Nanobody design against 2-amino-4-hydroxy-6-hydroxymethyldihydropteridine pyrophosphokinase from Puniceicoccales

Target sequence: MSLKNAYIALGSNLGDRMSHLRASLNELEMSGKIRIEAVSPVYNNPAVGLGNVPDFLNAVACVQTSLSPQELLRRCLSVEAVLGRVRTGQPASRTIDLDLLLYEDVQLDTPSLQLPHPRIEQRDFVARPLMDIAPGLLISGKLIESILSAIPAGRMSLWAETLR

Starting nanobody, numbered sequentially along the chain like the target: EVQLVESGGGLVQPGGSLRLSCAASDYISSFIFVGWYRQAPGKGREFVAAIYGGGSTYYADSVKGRFTISRDNSKNTVYLQMNSLRAEDTAVYYCAALKSMITGDLYWGQGTQVTVSS

Structure prediction before any mutation:
């Protein structure tokens, strides 16, 4: 059995952000248990209300995987650690953020994993990239288009470079 | 649950110094950044400084050269050294942390009062 469809949110806001986003996709595929099926456009998301910190770059990837939801989350966390690790083996700064948005029709609400991800309905920098690669997607019975239209628009803009 | 507890506020004369501390319930290395924000009476909350897990620091223009943000991972604490204080630095100072670039939400402490008055 069986490959499952999942959606992963990507974020980076320090250093060469595009390089970090691209590296995360490559690292996800390294095991052979995750295949990137589609990637959204990249959005520049100003850190409104966060101050003089760098802007975020955000995107969403659709993947096929044989991993369970919990195994996929652990893989995402491992990729974050590898890409942020200083060669001394200590935890380092987080140069990349990966989070599981959706895994088939799975509903989960645990401290470590919530599916569908609650911020899909609350953040344009999550919902818009998801809409771009999965128009017509139903999330708990709601169309992604309806979800996005109900979110107050932020100040994000389309980034010129693409991930693939 | 993320908890942030500030300390070190107080009354100080212009030109004086204070050092604020922010103790965190989670390892501070697990955050994207930890920072300081302040709110003067009748004004909105404004950014003061932030420190990232890798040590990069960012400051509001109004405090550059006077304030220094730092951290001690072994004590799980972030500090704000405030020098050359001015009356306009009077505010409640809040520690805040960012844990996810996907949510974008800040976790807030309860604040500590800093008053600069002669």
């Amino acid at each position: 059995m069986s490959l499952k469809n999942a959606y992963i949110a990507l974020g980076s806001n320090l250093g060469d952000r595009m390089s970090h986003l691209r590296a995360s996709l490559n690292e996800l595929e390294m095991s052979g248990k995750i295949r990137i099926e589609a990637v959204s456009p990249v959005y520049n998301n100003p850190a409104v209300g966060l101050g003089n910190v760098p802007d975020f770059l955000n995107a969403v990837a659709c993947v096929q995987t044989s991993l369970s939801p919990q195994e996929l989350l652990r893989r995402c966390l491992s990729v974050e650690a590898v890409l942020g690790r200083v060669r001394t083996g200590q935890p380092a700064s987080r140069t990349i953020d990966l989070d599981l948005l959706l895994y088939e029709d799975v509903q989960l609400d645990t401290p470590s994993l919530q599916l569908p991800h609650p911020r899909i309905e609350q953040r344009d920098f999550v919902a818009r990239p998801l809409m771009d690669i999965a128009p017509g997607l139903l999330i708990s019975g709601k169309l992604i288009e309806s979800i996005l239209s109900a979110i107050p628009a932020g100040r994000m803009s389309l980034w010129a470079e693409t991930l693939r | 649950e993320v908890q942030l507890v500030e300390s070190g506020g107080g009354l100080v004369q212009p030109g004086g110094s204070l050092r604020l501390s922010c103790a965190a319930s989670d390892y501070i290395s697990s955050f994207i950044f930890v920072g300081w924000y302040r709110q003067a009476p009748g004004k909105g909350r404004e950014f003061v400084a932030a420190i990232y897990g890798g040590g990069s620091t960012y400051y509001a223009d109004s405090v550059k050269g006077r304030f220094t943000i730092s951290r001690d991972n072994s004590k799980n604490t972030v500090y704000l050294q405030m020098n050359s204080l001015r009356a306009e630095d009077t505010a409640v100072y809040y520690c805040a942390a960012l844990k996810s670039m996907i949510t974008g939400d800040l976790y807030w402490g309860q604040g500590t009062q800093v008053t600069v008055s002669s």

Every structure and every effect on binding here is a computational prediction, not a measurement.

Trial 1. Is the Phe31Leu/Ser100His variant the better binder? Prediction: No, it is predicted to be far worse. In the starting binder, CDR1 Phe31 grazes target Arg94, and CDR3 Ser100 hydrogen-bonds to target Asp97. The variant cannot be placed reliably on the target, so its contacts are unknown. Histidine may be too bulky for the serine's place, but the two substitutions cannot be judged separately. The starting sequence remains the working design.

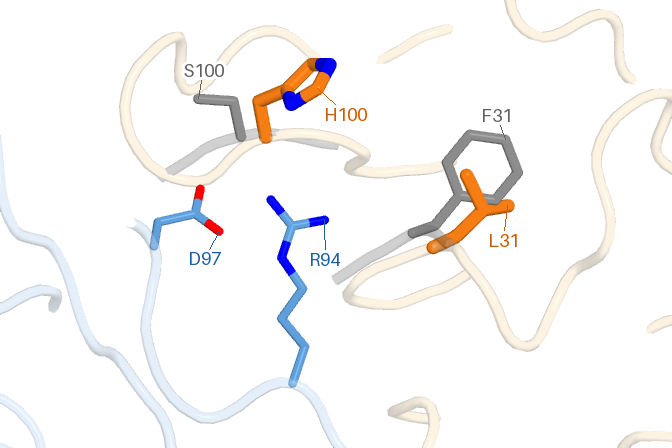
Phe31Leu/Ser100His near target Arg94 and Asp97, with old side chains in gray, new ones in orange and target residues in blue. The close-ups each come from a single predicted structure, whose polar contacts are dashed; some don't hold up in repeat predictions, and the text doesn't count them.

Trial 2. Does Ser100His/Asp105Asn compromise binding? Prediction: Yes, it is expected to do so severely. Besides the serine's hydrogen bond, the binder's CDR3 starts with salt bridges from Asp105 to target Arg119 and Arg123. Asparagine has a similar shape but no charge to pair with them. Again no dependable pose emerges. Histidine at 100 is common to both trials, which makes it suspect without proving it responsible. Neither substitution is kept.

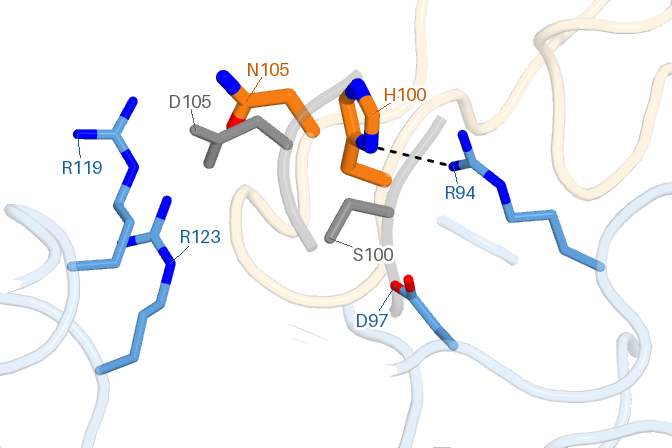
Ser100His/Asp105Asn with target Arg94, Asp97, Arg119 and Arg123.

Trial 3. How does Phe33Ser/Gly54Ser affect the bound state? Prediction: The modelled complex is destabilised. Binder Phe33, in CDR1, rests against target Val53, while Gly54, in CDR2, only brushes target Ser93. Trading an aromatic ring for a small polar group plausibly costs hydrophobic contact, though the new pose is too uncertain to show it. The working design stands.

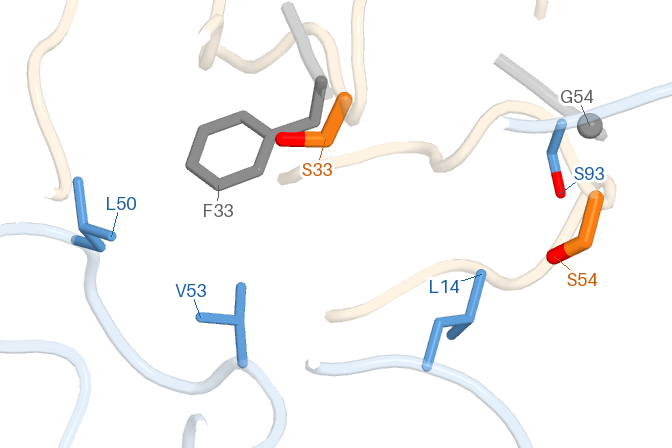
Phe33Ser/Gly54Ser with target Leu14, Leu50, Val53 and Ser93.

Trial 4. Could Tyr52Trp/Gly54Pro boost affinity for the target? Prediction: No, a large drop is expected. In the binder's CDR2, Tyr52 hydrogen-bonds to target Asn13 and lies against Asn13, Leu14, Val53 and Pro54. Tryptophan is larger and lacks the hydroxyl, and proline restricts a backbone that glycine leaves flexible. Either could disturb the loop, but there is no trustworthy pose to inspect. Both are discarded.

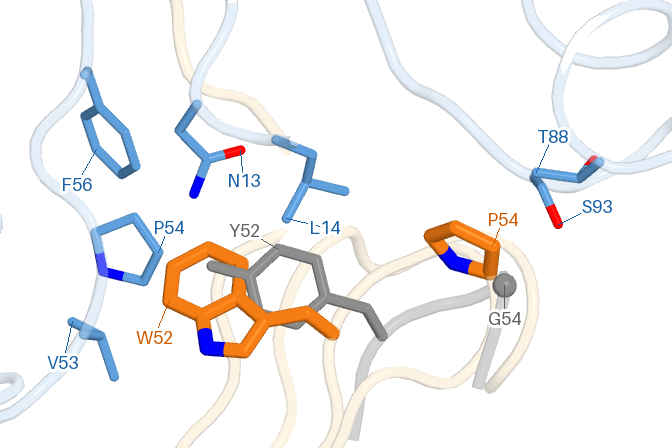
Tyr52Trp/Gly54Pro with target residues including Asn13, Leu14, Val53, Pro54 and Ser93.

Trial 5. Is Ser30Arg/Gly54Asn likely to harm binding? Prediction: No, it is predicted to help. Binder position 30, in CDR1, keeps its hydrogen bond to target Arg94, which uses the binder's backbone and so needs no particular side chain. Binder Asn54 makes glancing contact with target Leu14, Ala92 and Ser93, where glycine reached only Ser93. These small differences do not clearly explain the gain. Both substitutions enter the working design.

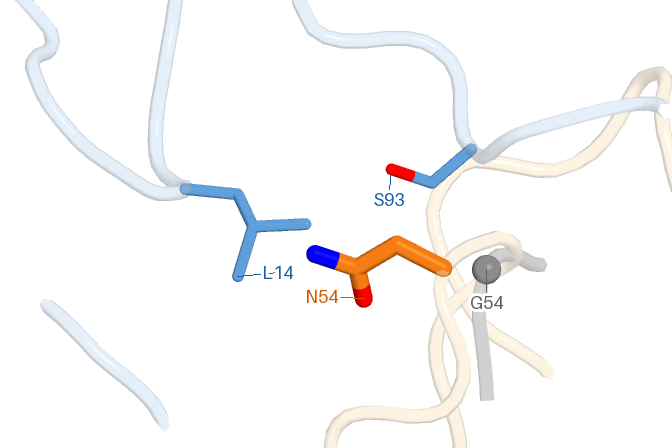
Gly54Asn beside target Leu14 and Ser93.

Trial 6. Is Ile32Met/Tyr52Phe a gain or a loss for binding? Prediction: Seemingly a loss. In the binder's CDR1, Met32 leans on target Arg94 as isoleucine did. Binder Phe52 still covers target Asn13, Leu14 and Pro54 and also meets Val53, but it has no hydroxyl to bond with Asn13. The bond from binder Ser100 to target Asp97 also disappears. Ring packing alone may not be enough at 52. The working design is unchanged.

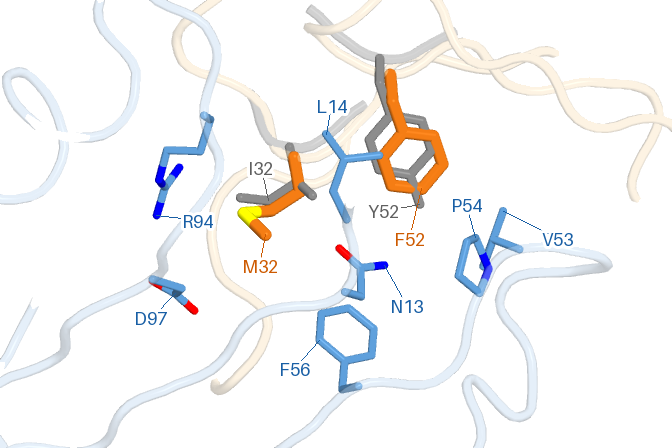
Ile32Met/Tyr52Phe with target residues including Asn13, Leu14, Val53, Pro54 and Arg94.

Trial 7. Does Tyr52Ser/Thr103Ser make a better binder? Prediction: No, it is predicted to be worse. In the binder's CDR3, Ser103 preserves the threonine's packing against target Arg119 and its backbone hydrogen bond to Arg123. Binder Ser52, however, retains only target Leu14, giving up Asn13 and Pro54, and framework Phe47 loses target Val53. A hydroxyl on so short a side chain apparently cannot stand in for tyrosine. The pair is dropped.

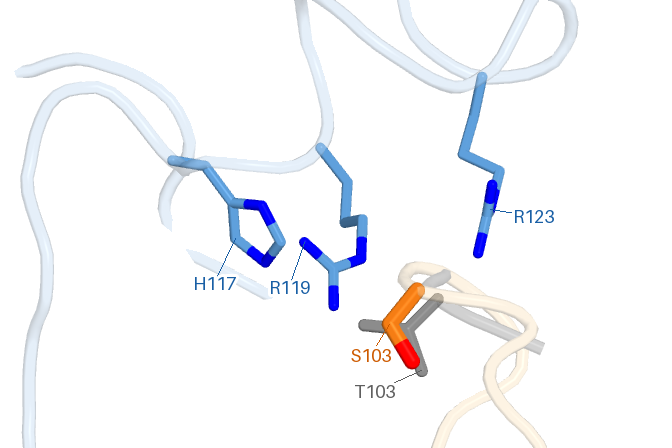
Thr103Ser beside target His117, Arg119 and Arg123.

Trial 8. Does Phe31Val/Tyr58Met compromise binding? Prediction: Yes, weaker binding is expected. Binder Val31 grazes target Arg94 just as phenylalanine did, and CDR2 Met58 keeps the tyrosine's contacts with target Val53 and Pro54. The losses are among the neighbours: binder Phe47 leaves target Val53, and binder Tyr52 leaves Pro54. The ring at 58 may help organise this aromatic cluster. Neither substitution is carried forward.

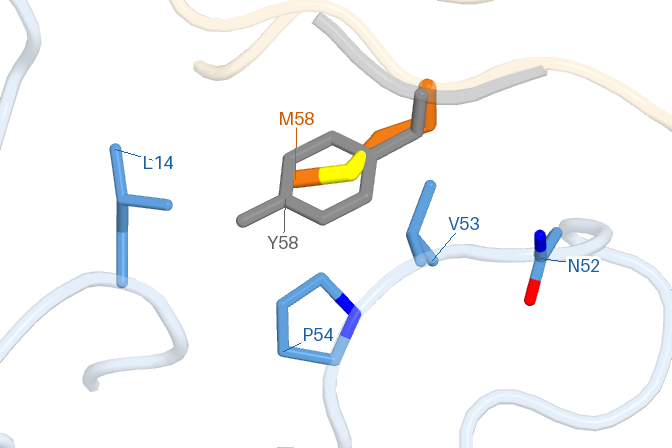
Tyr58Met with target Leu14, Asn52, Val53 and Pro54.

Trial 9. What does Phe31Met/Ser100Thr do to the bound state? Prediction: It destabilises the computed complex. Binder Met31 stays at the fringe of target Arg94. Binder Thr100 has a hydroxyl, yet it only skims target Arg94 and Asp97, without the serine's hydrogen bond. Binder Ile32 slips off target Arg94, and Ile102 exchanges target Leu10 for Arg119. As with histidine, extra bulk at 100 may be unwelcome. The working design stays.

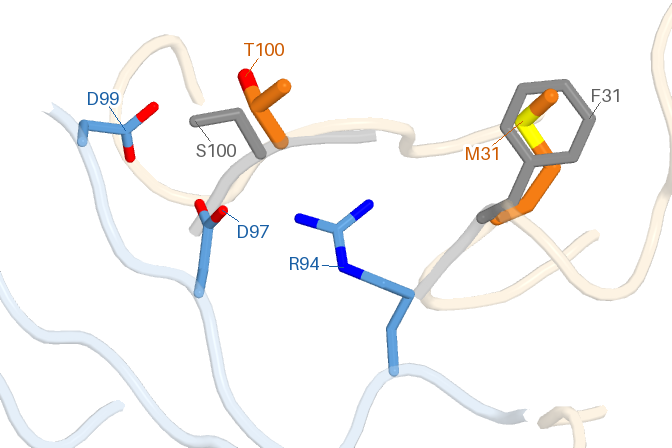
Phe31Met/Ser100Thr with target Arg94, Asp97 and Asp99.

Trial 10. Could Ile32Val/Gly104Leu boost affinity? Prediction: Yes, a large boost is expected. In the binder's CDR3, Gly104 hardly reaches target Leu50, whereas leucine nestles against Leu50, Phe56 and Phe125. Binder Val32 trades firm packing on target Arg94 for light contact with Asn13, Arg94 and Asp97, and binder Met101 gains target Asn13, Arg94 and Ile96. The bond from binder Ser100 to target Asp97 is lost, so it appears dispensable. Filling a hydrophobic gap is the likeliest explanation, although the leucine is not tested alone. Both substitutions join the working design.

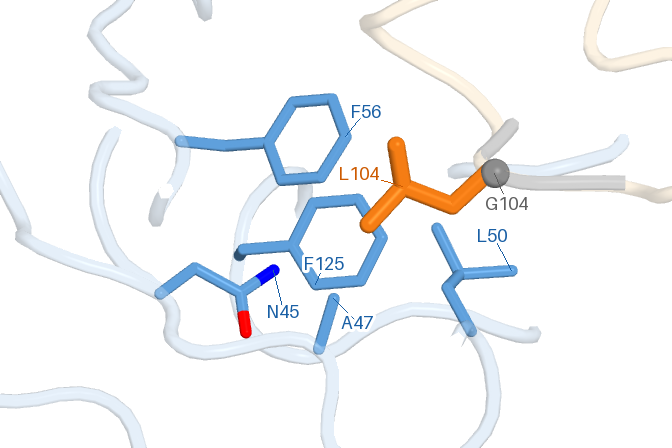
Gly104Leu among target Asn45, Ala47, Leu50, Phe56 and Phe125.

Trial 11. Is Tyr59Lys/Asp105Arg likely to be harmful? Prediction: Yes, it is predicted to be very harmful. In the binder's CDR2, Lys59 keeps the backbone hydrogen bond to target Asn52. At binder position 105, the salt bridges to target Arg119 and Arg123 give way to a positive charge close to Arg119. Binder Leu98 also loses target Leu50. Repulsion in place of attraction probably accounts for much of the drop. The pair is not kept.

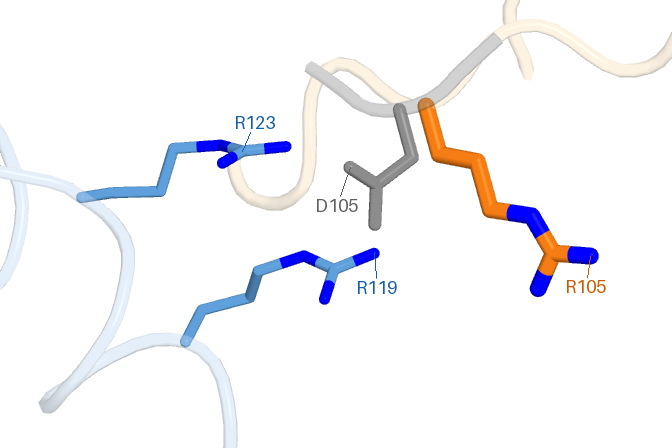
Asp105Arg beside target Arg119 and Arg123.

Trial 12. Does binding gain or lose from Ile102Leu/Asp105Ile? Prediction: It appears to lose. In the binder's CDR3, Leu102 keeps the isoleucine's contacts with target Ala9, Leu10, Asp97 and Asp99 and adds target Leu98. Binder Ile105 cannot form salt bridges and only brushes target Arg119 and Arg123, a likely cost. Binder Met101 also loses its backbone bond to target Asn58, and the binder's own Leu98 leaves target Leu50. The working design stands.

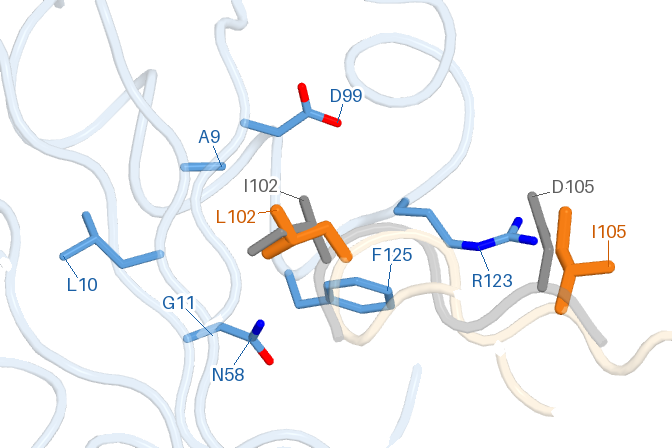
Ile102Leu/Asp105Ile with target residues including Ala9, Leu10, Asn58, Asp99 and Arg123.

Trial 13. Is Tyr52Arg/Tyr58Trp the better binder? Prediction: No, it is computed to be much worse. Binder Arg52 retains a hydrogen bond to target Asn13 and contact with Leu14, and adds a bond to the backbone of Arg94. It abandons target Val53 and Pro54, however, and binder Trp58 holds only Pro54. The extra polar bond seemingly cannot repay the lost packing on this hydrophobic stretch. Both tyrosines stay.

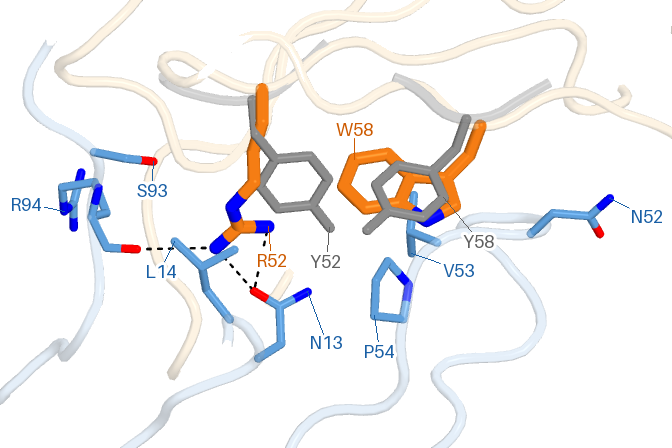
Tyr52Arg/Tyr58Trp with target residues including Asn13, Leu14, Val53, Pro54 and Arg94.

Trial 14. Does Tyr58Ser/Tyr59Arg compromise binding? Prediction: Yes, binding is expected to weaken. Binder Arg59 preserves the backbone bond to target Asn52. Binder Ser58 gains a hydrogen bond to that residue's backbone but no longer covers target Val53 and Pro54. Binder Tyr52 also loses its hold on target Asn13, again suggesting that Tyr58 supports its neighbours. The working design is unchanged.

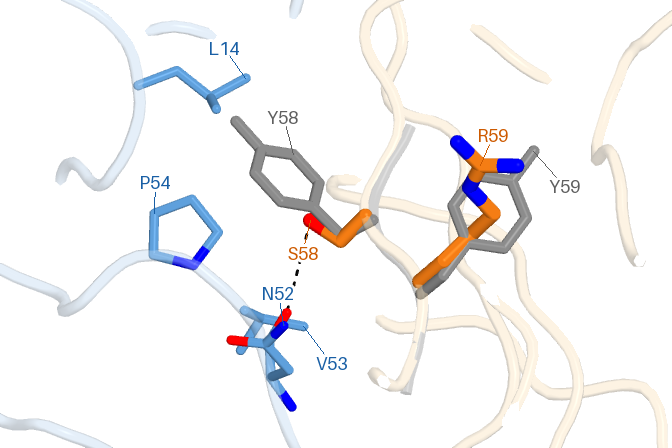
Tyr58Ser/Tyr59Arg with target Leu14, Asn52, Val53 and Pro54.

Trial 15. How does the bound state respond to Tyr52Asp/Asp105Asn? Prediction: The modelled complex is strongly destabilised. Of the tyrosine's partners, binder Asp52 keeps only target Leu14. Binder Asn105 offers a hydrogen bond to target Arg123 in place of the salt bridges. Binder Leu98 and Leu104 both lose target Leu50, though Phe33 picks it up. Weakening two separate anchors together probably explains the size of the drop. Neither substitution is kept.

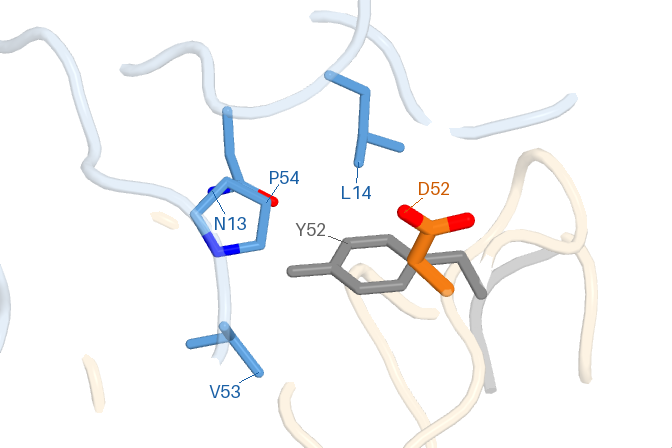
Tyr52Asp with target Asn13, Leu14, Val53 and Pro54.

Trial 16. Could Phe33Tyr/Gly53Arg boost affinity? Prediction: No, lower affinity is expected. In the binder's CDR2, Gly53 just grazes target Pro91 and Ala92, while arginine forms salt bridges with Glu80 and Asp97 and bonds to the backbone of Ile96. Binder Tyr33 only skims target Leu50 and Val53, where phenylalanine sat firmly on Val53. The contacts do not readily explain the loss, though looser packing or the cost of burying charge could outweigh the new bonds. The pair is dropped.

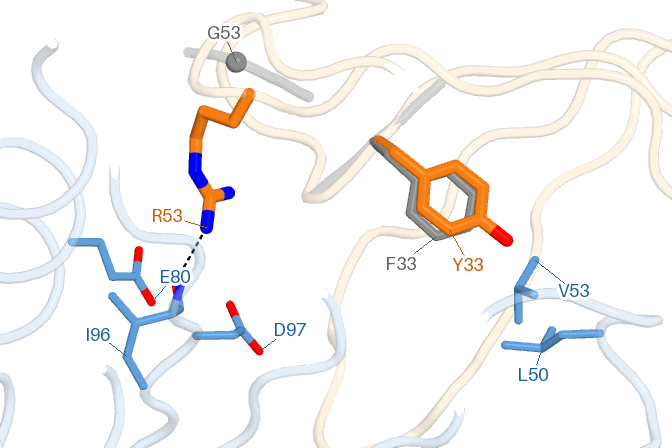
Phe33Tyr/Gly53Arg with target Leu50, Val53, Glu80, Ile96 and Asp97, the old binder laid onto the new pose.

Trial 17. Is Asn54Asp/Ile102Leu likely to harm binding? Prediction: Yes, it is predicted to be harmful. Binder Asn54 rests on target Ser93 in the working design, while the charged aspartate meets Leu14 instead. Binder Leu102 again keeps the isoleucine's partners and adds target Leu98. A charge beside a hydrophobic residue may be unfavourable, but leucine at 102 has now appeared in two losing pairs and could share the blame. The working design is retained.

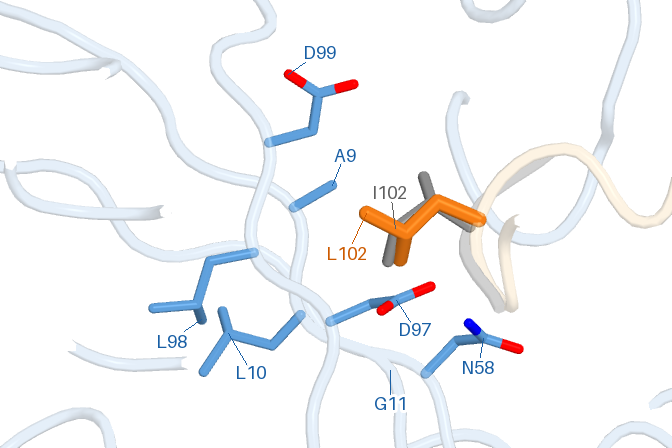
Ile102Leu with target residues including Ala9, Leu10, Asp97, Leu98 and Asp99.

The best design overall carries Ser30Arg/Ile32Val/Gly54Asn/Gly104Leu. It is predicted to bind far better than the starting nanobody, with a confidently modelled interface.

Final sequence: EVQLVESGGGLVQPGGSLRLSCAASDYISRFVFVGWYRQAPGKGREFVAAIYGNGSTYYADSVKGRFTISRDNSKNTVYLQMNSLRAEDTAVYYCAALKSMITLDLYWGQGTQVTVSS

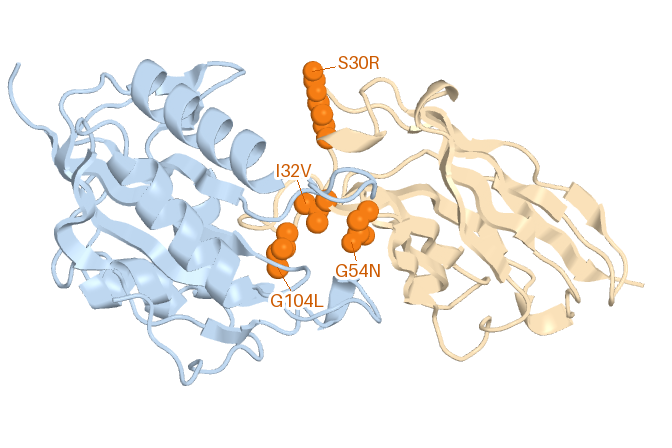
The final complex, with the target in pale blue, the binder in pale orange and the side chains that differ from the start as orange spheres.

Since every substitution is tried in a pair, preferences at single positions are inferences. In CDR3, the predictions favor a hydrophobic side chain such as leucine at 104, against target Leu50, Phe56 and Phe125, and a negative charge at 105, facing target Arg119 and Arg123. Binder Met101 and Ile102 sit against the target's strands around Ala9 to Gly11 and Asp97 to Asp99, while binder Tyr37, Leu98 and Leu106 surround target Leu50. Of these, only Ile102 is varied.

In CDR2, the predictions favor tyrosine at 52, which combines a hydrogen bond to target Asn13 with ring packing, and tyrosine at 58, over target Val53 and Pro54. Binder Phe33 and Phe47 complete that aromatic cluster. A neutral asparagine suits binder position 54, and positions 30, 59, 99 and 103 contribute hydrogen bonds through their backbones.

The predictions argue against removing or reversing the charge at binder position 105, enlarging Ser100, replacing the aromatic residues at 33, 52 and 58, or trading hydrophobic packing for extra polar bonds.